Nanobody variants against a YfcL family protein

The target was a YfcL family protein from Colwelliaceae, with this sequence: MLLENVNTLEQLSQYFDSIVELENDDLLFASSYLRGFIEVAAVDFGDDEQPLSERLAQKVSEQLQIARSELNPNDQQIVSHFWQTLQPAFA

The starting nanobody, numbered sequentially and not by an antibody scheme, was: QLQLVESGGGLVQAGGSMRLSCAASGSGRVIFSGWHRQAPGKQRELVAAIDAGGPLYDDSVKGRFTISRDNTKNTVYLQMNSLKVEDTAVYYCARGVFEGGSRKTYWGQGTQVTVSS

Predicted starting complex, target first:
Amino acid sequence: MLLENVNTLEQLSQYFDSIVELENDDLLFASSYLRGFIEVAAVDFGDDEQPLSERLAQKVSEQLQIARSELNPNDQQIVSHFWQTLQPAFA
Amino acid sequence: QLQLVESGGGLVQAGGSMRLSCAASGSGRVIFSGWHRQAPGKQRELVAAIDAGGPLYDDSVKGRFTISRDNTKNTVYLQMNSLKVEDTAVYYCARGVFEGGSRKTYWGQGTQVTVSS
């Protein structure tokens, strides 16, 4: 599944399912960690069919920054890089 | 410290069903829970995981296996339907947590699932 085809929260969930390599512990951790933040932030923006938005992405980025000290520097990089790759879908 | 105990394995005929359980004791912020399996002579593979965004499945089990959780019992389940001989393996539950600024994965002891033709 290509990121350019992701426009809604439900499609983003399908995208995660399509790219998570079950043998890749870093990717599994980063995706599951980030999905927690996305799901919490998305509650205020609608249901699973809500379109992804820049406002939703901004809220997620703010919550990740607030929580960043719970991750060691290497994990911060992994999560930050993964989050950056997803943000085009929120434009 | 987190401890995981699997149960529910055993012998079943092809086409049958079986439910595995994984009870956890201890504390930690849980990021994901998952089930892995290891067949004789093969590498251990993640079969299903569940996180805040819901379940994730390996393509080989989609439509046949369902992962679920009961947070009040701190337990994760794997419902396995339409079992095939190829599903024969030791099944391990896993839980990814954050402890003291670091991620950590805890493993159960494993439970044997044998699917006979």
């Amino acid at each position: 599944m290509l990121l350019e085809n992701v426009n809604t929260l439900e499609q983003l969930s399908q995208y995660f399912d399509s790219i998570v390599e079950l043998e890749n512990d870093d990717l599994l951790f980063a995706s599951s960690y980030l999905r927690g933040f996305i799901e919490v932030a998305a509650v205020d923006f609608g249901d699973d069919e809500q379109p992804l938005s820049e406002r939703l992405a901004q809220k997620v980025s703010e919550q990740l920054q607030i929580a960043r000290s719970e991750l060691n520097p290497n994990d911060q990089q992994i999560v930050s890089h993964f989050w950056q790759t997803l943000q085009p879908a929120f434009a | 410290q987190l401890q995981l105990v699997e149960s529910g394995g055993g012998l079943v005929q092809a086409g049958g069903s079986m439910r595995l359980s994984c009870a956890a004791s201890g504390s930690g912020r849980v990021i994901f829970s998952g089930w892995h399996r290891q067949a004789p002579g093969k590498q251990r593979e993640l079969v299903a995981a569940i996180d805040a965004g819901g379940p994730l499945y390996d393509d080989s089990v989609k439509g046949r296996f369902t992962i679920s959780r009961d947070n009040t019992k701190n337990t994760v389940y794997l419902q396995m339907n339409s079992l095939k001989v190829e599903d024969t393996a030791v099944y391990y539950c896993a839980r990814g947590v954050f402890e003291g600024g670091s991620r950590k994965t805890y493993w159960g002891q494993g439970t044997q699932v044998t699917v006979s033709s």

All structures and outcomes here were computed, not measured, and real binding may differ.

Round 1 tried G54Q in the binder's CDR2, where the glycine only grazed target R35. Predicted binding was greatly reduced, and the starting design remained the reference, the best design so far. The variant could not be placed reliably on the target. So faint a contact does not explain the loss, but the loop may need a backbone shape that glycine adopts more easily than glutamine.

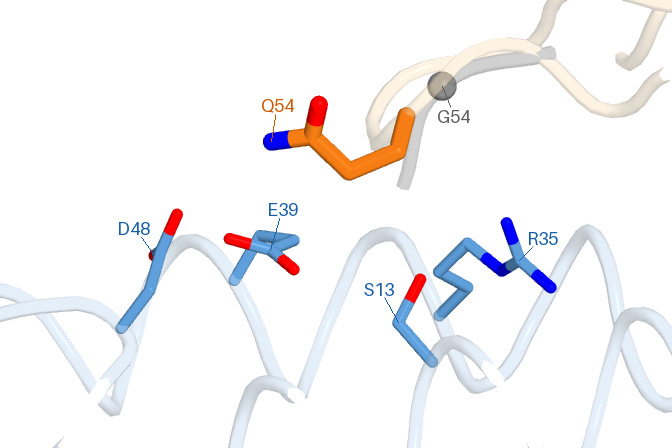
G54Q near target S13, R35, E39 and D48, with the old side chain in gray, the new one in orange and target residues in blue. Throughout, dashed lines are the polar contacts of just the one model drawn; the text counts only contacts that most of the models share.

Round 2 made F98I in CDR3, replacing a phenylalanine that rested against target Y33 and L71. Predicted binding improved, and this variant became the reference. The isoleucine kept those contacts and added target F29 and E70, while binder I31 also gained contact with F29. The branched side chain probably settled into this largely hydrophobic patch better than phenylalanine had.

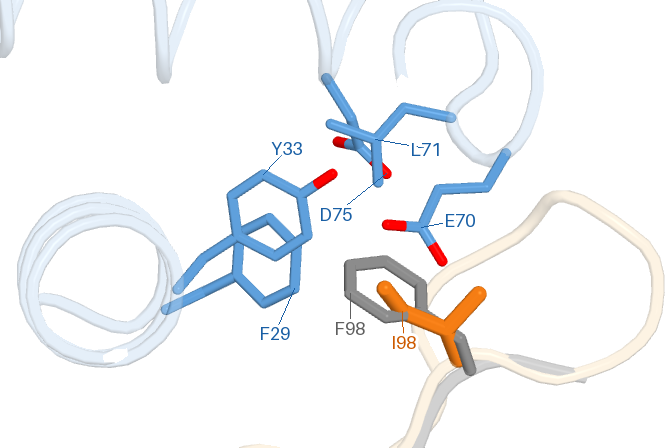
F98I among target F29, Y33, E70, L71 and D75.

Round 3 changed the same position with I98W, putting tryptophan where isoleucine touched target F29, Y33, E70 and L71. The result was expected to be a much weaker binder, so isoleucine stayed. No dependable model of the complex emerged. Tryptophan's fused rings may have been too broad for the available space.

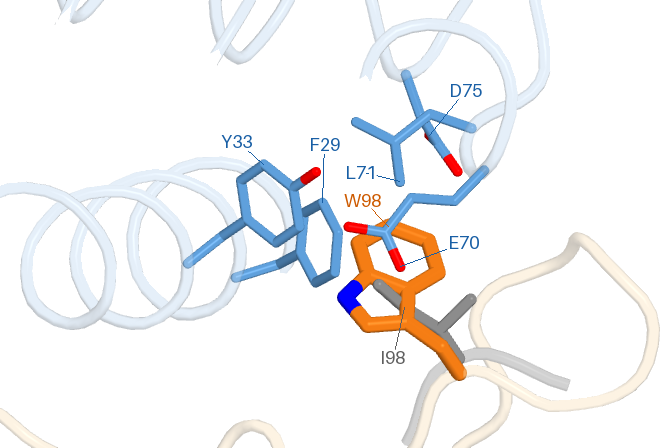
I98W overlaid on the reference pose, with target F29, Y33, E70 and L71.

Round 4 introduced R103N in CDR3. The arginine formed salt bridges with target D26 and D75, lay against those residues and F29, and hydrogen bonded to the backbone of D25. The substitution was predicted to be severely damaging and was dropped. The binder's placement became uncertain, plausibly because short, neutral asparagine could supply neither the reach nor the charge that suited these aspartates.

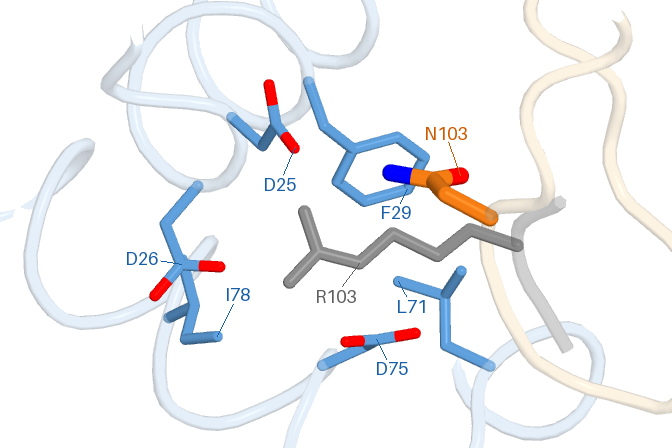
R103N overlaid on the reference pose, with target D25, D26, F29 and D75.

In round 5, R103H put a histidine in place of that arginine, between target D26, F29 and D75. Predicted binding fell far below that of the reference, which kept its arginine. There was no trustworthy bound arrangement to inspect. Histidine can stack on aromatic residues, but it is shorter than arginine and mostly uncharged at neutral pH, so it probably could not replace the salt bridges.

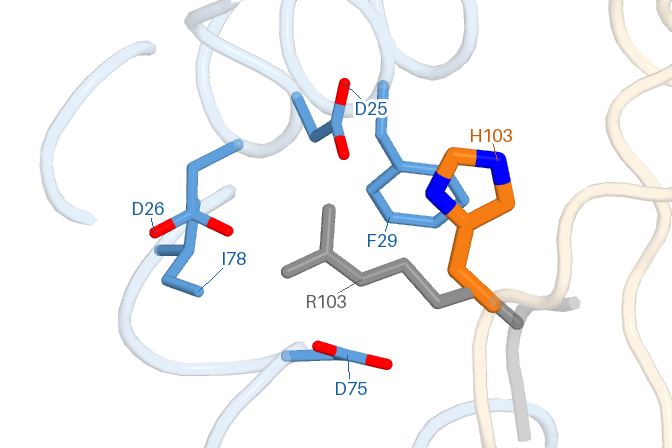
R103H superimposed on the reference pose, beside target D25, D26, F29 and D75.

Round 6 tested G53I in CDR2, where the glycine's backbone hydrogen bonded to target R35. This variant was expected to be a weaker binder and was set aside. Isoleucine leaned on target R35 and E39, but the backbone bond disappeared, as did the one between binder R103 and target D25. Hydrophobic bulk beside charged residues may have been a poor exchange for a close backbone approach.

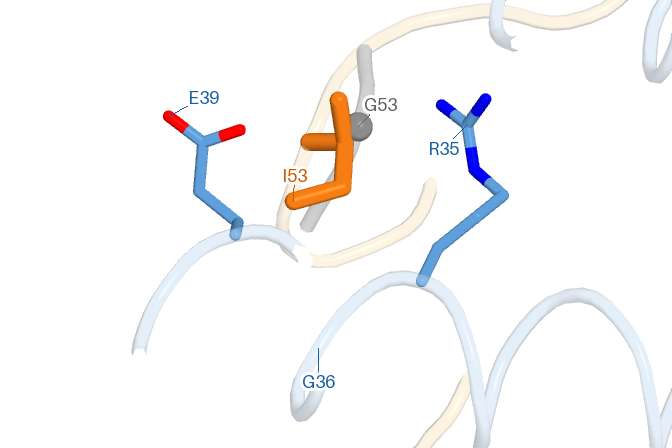
G53I with target R35, G36 and E39.

Round 7 made G28A in CDR1, at a glycine with no consistent contact with the target. The substitution was predicted to be advantageous and joined F98I in the reference. Alanine made no lasting contact either, so the interface offers no explanation. One possibility is that it restricted the loop's flexibility in a useful way.

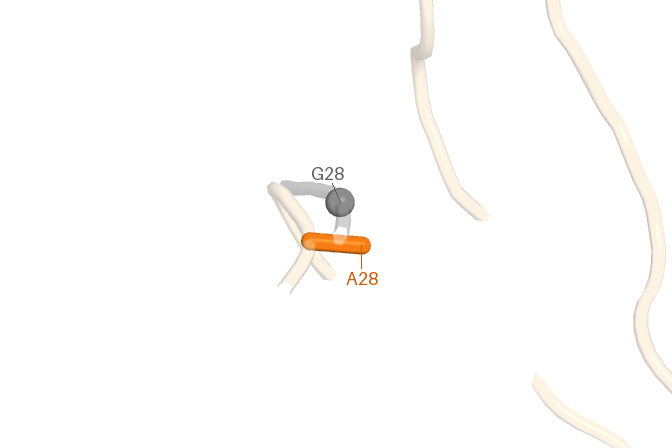
G28A, with no target residue close enough to be drawn.

Round 8 brought R103V, exchanging the CDR3 arginine that bridged target D26 and D75 and lay on F29 for a small hydrophobic residue. Predicted binding was sharply reduced, and the reference stood. The model found no convincing way to seat this variant. Valine has no charge or side-chain hydrogen bonding to offer, which probably left the acidic patch without a partner.

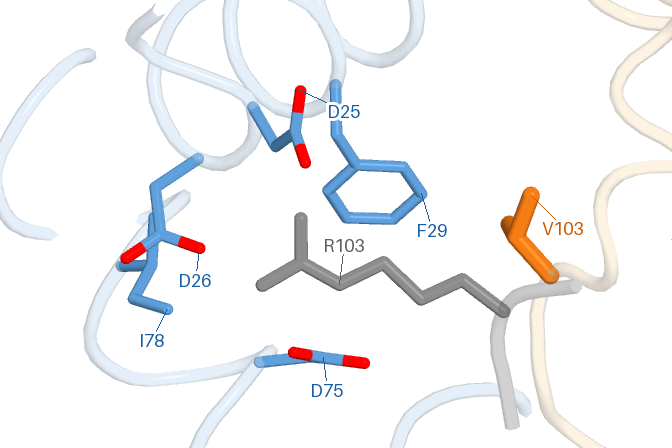
R103V overlaid on the reference pose, near target D26, F29, D75 and I78.

Round 9 tried L56N in CDR2, where leucine sat against target D17 and V20. The substitution was predicted to be damaging and was not kept. Asparagine only brushed the same residues, suggesting that its small polar side chain could not reproduce leucine's packing.

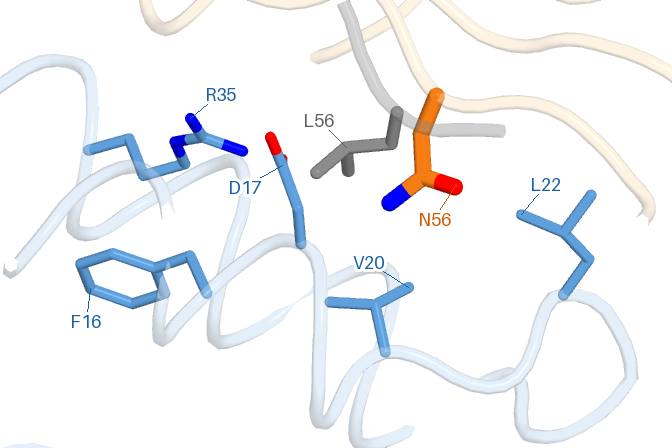
L56N with target F16, D17, V20, L22 and R35.

Round 10 made G53S. In the current reference, this CDR2 glycine used its backbone to hydrogen bond with target S13 and R35. Predicted binding was reduced, so glycine stayed. Serine touched and hydrogen bonded to target R35 and E39, but the bond to S13 was gone. Even a small side chain may have disturbed how the loop lay against the helix.

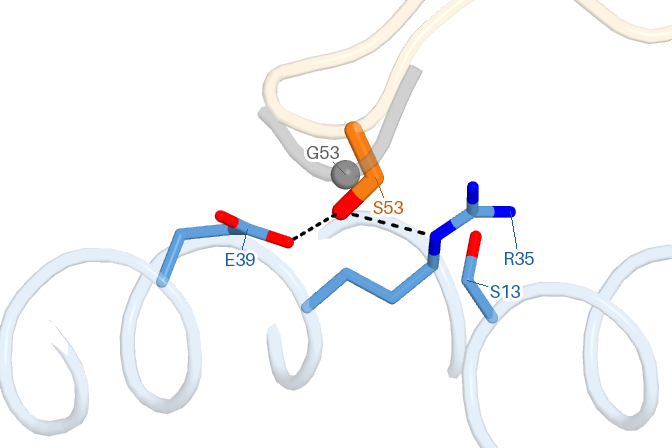
G53S beside target S13, R35 and E39.

In round 11, G53E placed a negative charge at the same glycine, next to its partners, target S13 and R35. The variant was expected to bind more weakly and was discarded. Glutamate formed a salt bridge with R35, but lacked the backbone hydrogen bonds and came close to the negative charge of target E39. Repulsion may have contributed, although the losses with isoleucine and serine suggest that the position favored having no side chain.

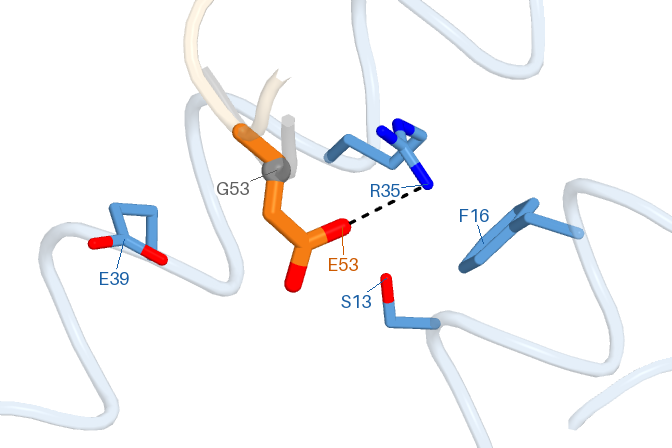
G53E with target S13, F16, R35 and E39.

Round 12 reversed a charge in CDR2 with D51K. The aspartate nestled against target S32 and R35, hydrogen bonding to the serine and forming a salt bridge with the arginine. The change was predicted to be highly damaging, and aspartate was retained. No reliable complex was obtained. Lysine probably turned attraction to R35 into repulsion, while also demanding more room.

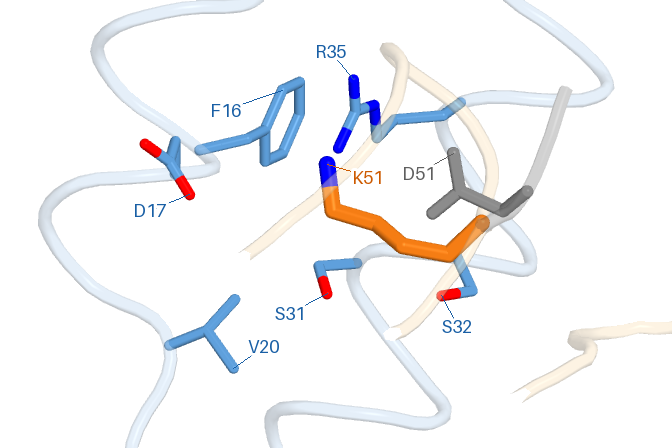
D51K superimposed on the reference pose, with target D17, S31, S32 and R35.

Round 13 enlarged an aromatic residue in CDR1 through F32W, where phenylalanine contacted target L28 and S32. This variant was expected to be a stronger binder and became the reference, carrying G28A + F32W + F98I. Tryptophan touched the same target residues. Its larger ring system may have covered them more fully, though the contacts alone do not establish why it helped.

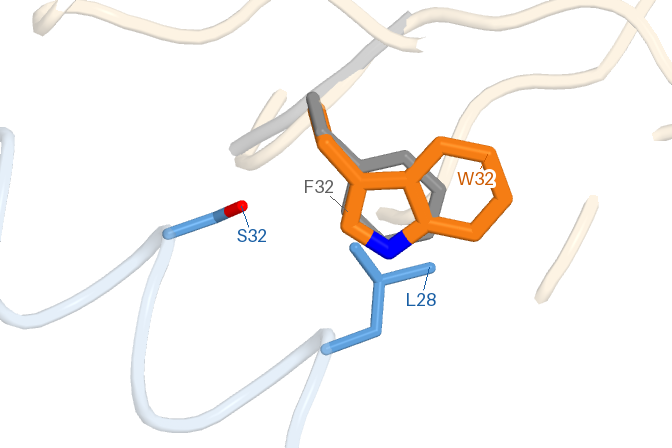
F32W against target L28 and S32.

Round 14 moved next door with I31M, at a CDR1 isoleucine tucked against target F29, S32 and Y33. Predicted binding was reduced, leaving the reference as it was. Methionine kept F29 and Y33 but lost target S32, and binder D51 also lost its hydrogen bond to that serine. New packing between binder R29 and target E70 apparently did not compensate. The compact, branched isoleucine may have held this region together better than a flexible chain.

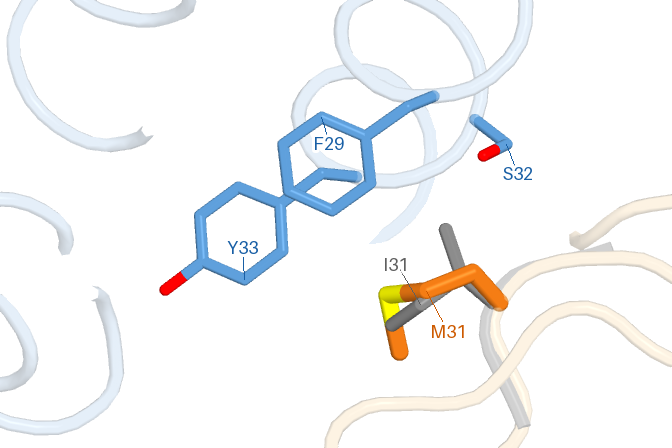
I31M with target F29, S32 and Y33.

Round 15 tried L56R, replacing the CDR2 leucine that rested on target D17 and V20. Predicted binding was essentially unchanged, and the reference kept leucine. Arginine preserved that packing and hydrogen bonded to target S31, S32 and the backbone of F16, but it also approached the positive charge of target R35. Elsewhere, binder D51 lost its packing against R35, while binder R29 gained packing against target E70. These gains and costs may have cancelled. Taken with L56N, the result suggests that reaching D17 and V20 mattered more than being strictly hydrophobic.

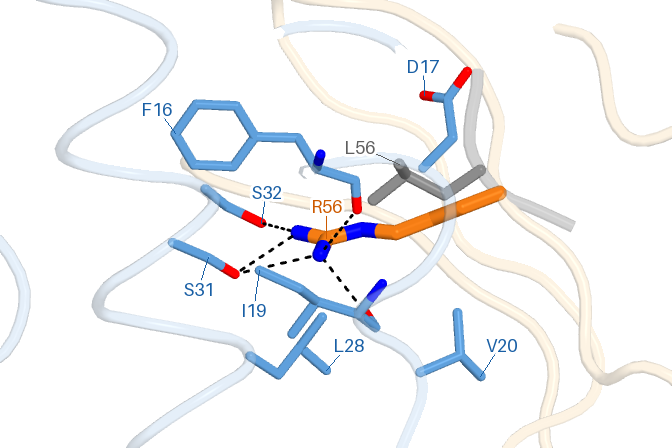
L56R among target F16, D17, V20, S31 and S32.

Round 16 made I98Y in CDR3, where isoleucine lay against target F29, Y33, E70 and L71. Predicted binding improved, and tyrosine replaced isoleucine in the reference. It kept contact with F29, E70 and L71, traded Y33 for D75, and hydrogen bonded to target D75 and to the side chain and backbone of N72. Binder G53 regained a backbone hydrogen bond to target S13, while binder G101 lost its backbone-to-backbone bond with N72. Tyrosine probably suited the site because its ring covered the hydrophobic part while its hydroxyl, absent from the other residues tried here, reached the polar edge.

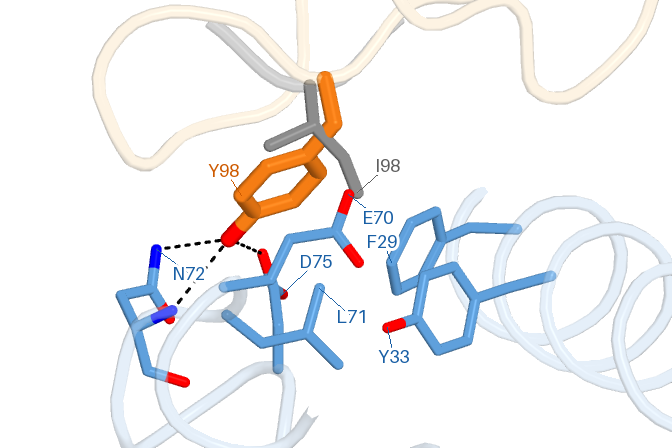
I98Y with target F29, Y33, E70, L71, N72 and D75.

Round 17 tested G101Q in CDR3, at a glycine whose backbone still made a hydrogen bond to target N72. The substitution was predicted to be tolerated, with no clear gain, and was not carried forward. Glutamine kept that bond and added one to the backbone of target S69. The new bond may have been worth little more than the water contacts and flexibility given up to form it.

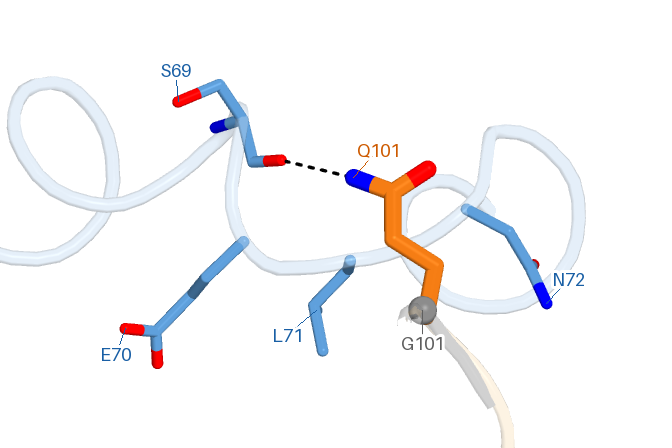
G101Q near target S69, E70, L71 and N72.

The best design overall carried G28A + F32W + F98Y and was expected to be a much stronger binder than the starting nanobody, with a confidently modelled interface. Its sequence was: QLQLVESGGGLVQAGGSMRLSCAASGSARVIWSGWHRQAPGKQRELVAAIDAGGPLYDDSVKGRFTISRDNTKNTVYLQMNSLKVEDTAVYYCARGVYEGGSRKTYWGQGTQVTVSS

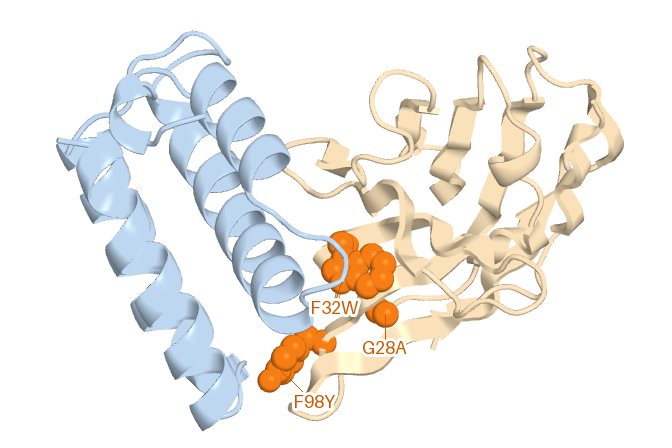
The whole final complex, with the target in pale blue, the binder in pale orange and side chains that differ from the start as orange spheres.

Against this target, the predictions favored hydrophobic packing flanked by matched charges. At the center, a branched residue at binder I31 and a large aromatic at W32 covered the target helix bearing L28, F29, S32 and Y33. Binder Y98 joined packing against target F29 and L71 to hydrogen bonds with N72 and D75. A long, positive side chain at binder R103 paired with target D26 and D75, and a short, negative one at binder D51 paired with target R35. Binder R29 and K62 also formed salt bridges, with target E70 and D17 respectively, but their importance was not tested.

In the binder's loops, the predictions favored glycine at 53 and 54, alanine over glycine at 28, and a side chain at 56 that reached target D17 and V20, as leucine and arginine did. They weighed most heavily against replacing binder R103 with a shorter, neutral residue, reversing the charge at 51, or placing tryptophan at 98 or glutamine at 54. Methionine at 31, asparagine at 56 and every side chain tried at 53 carried smaller predicted costs. New polar contacts at binder positions 53, 56 and 101 were not enough to improve predicted binding, so an added bond was best judged alongside what it displaced and the charges around it.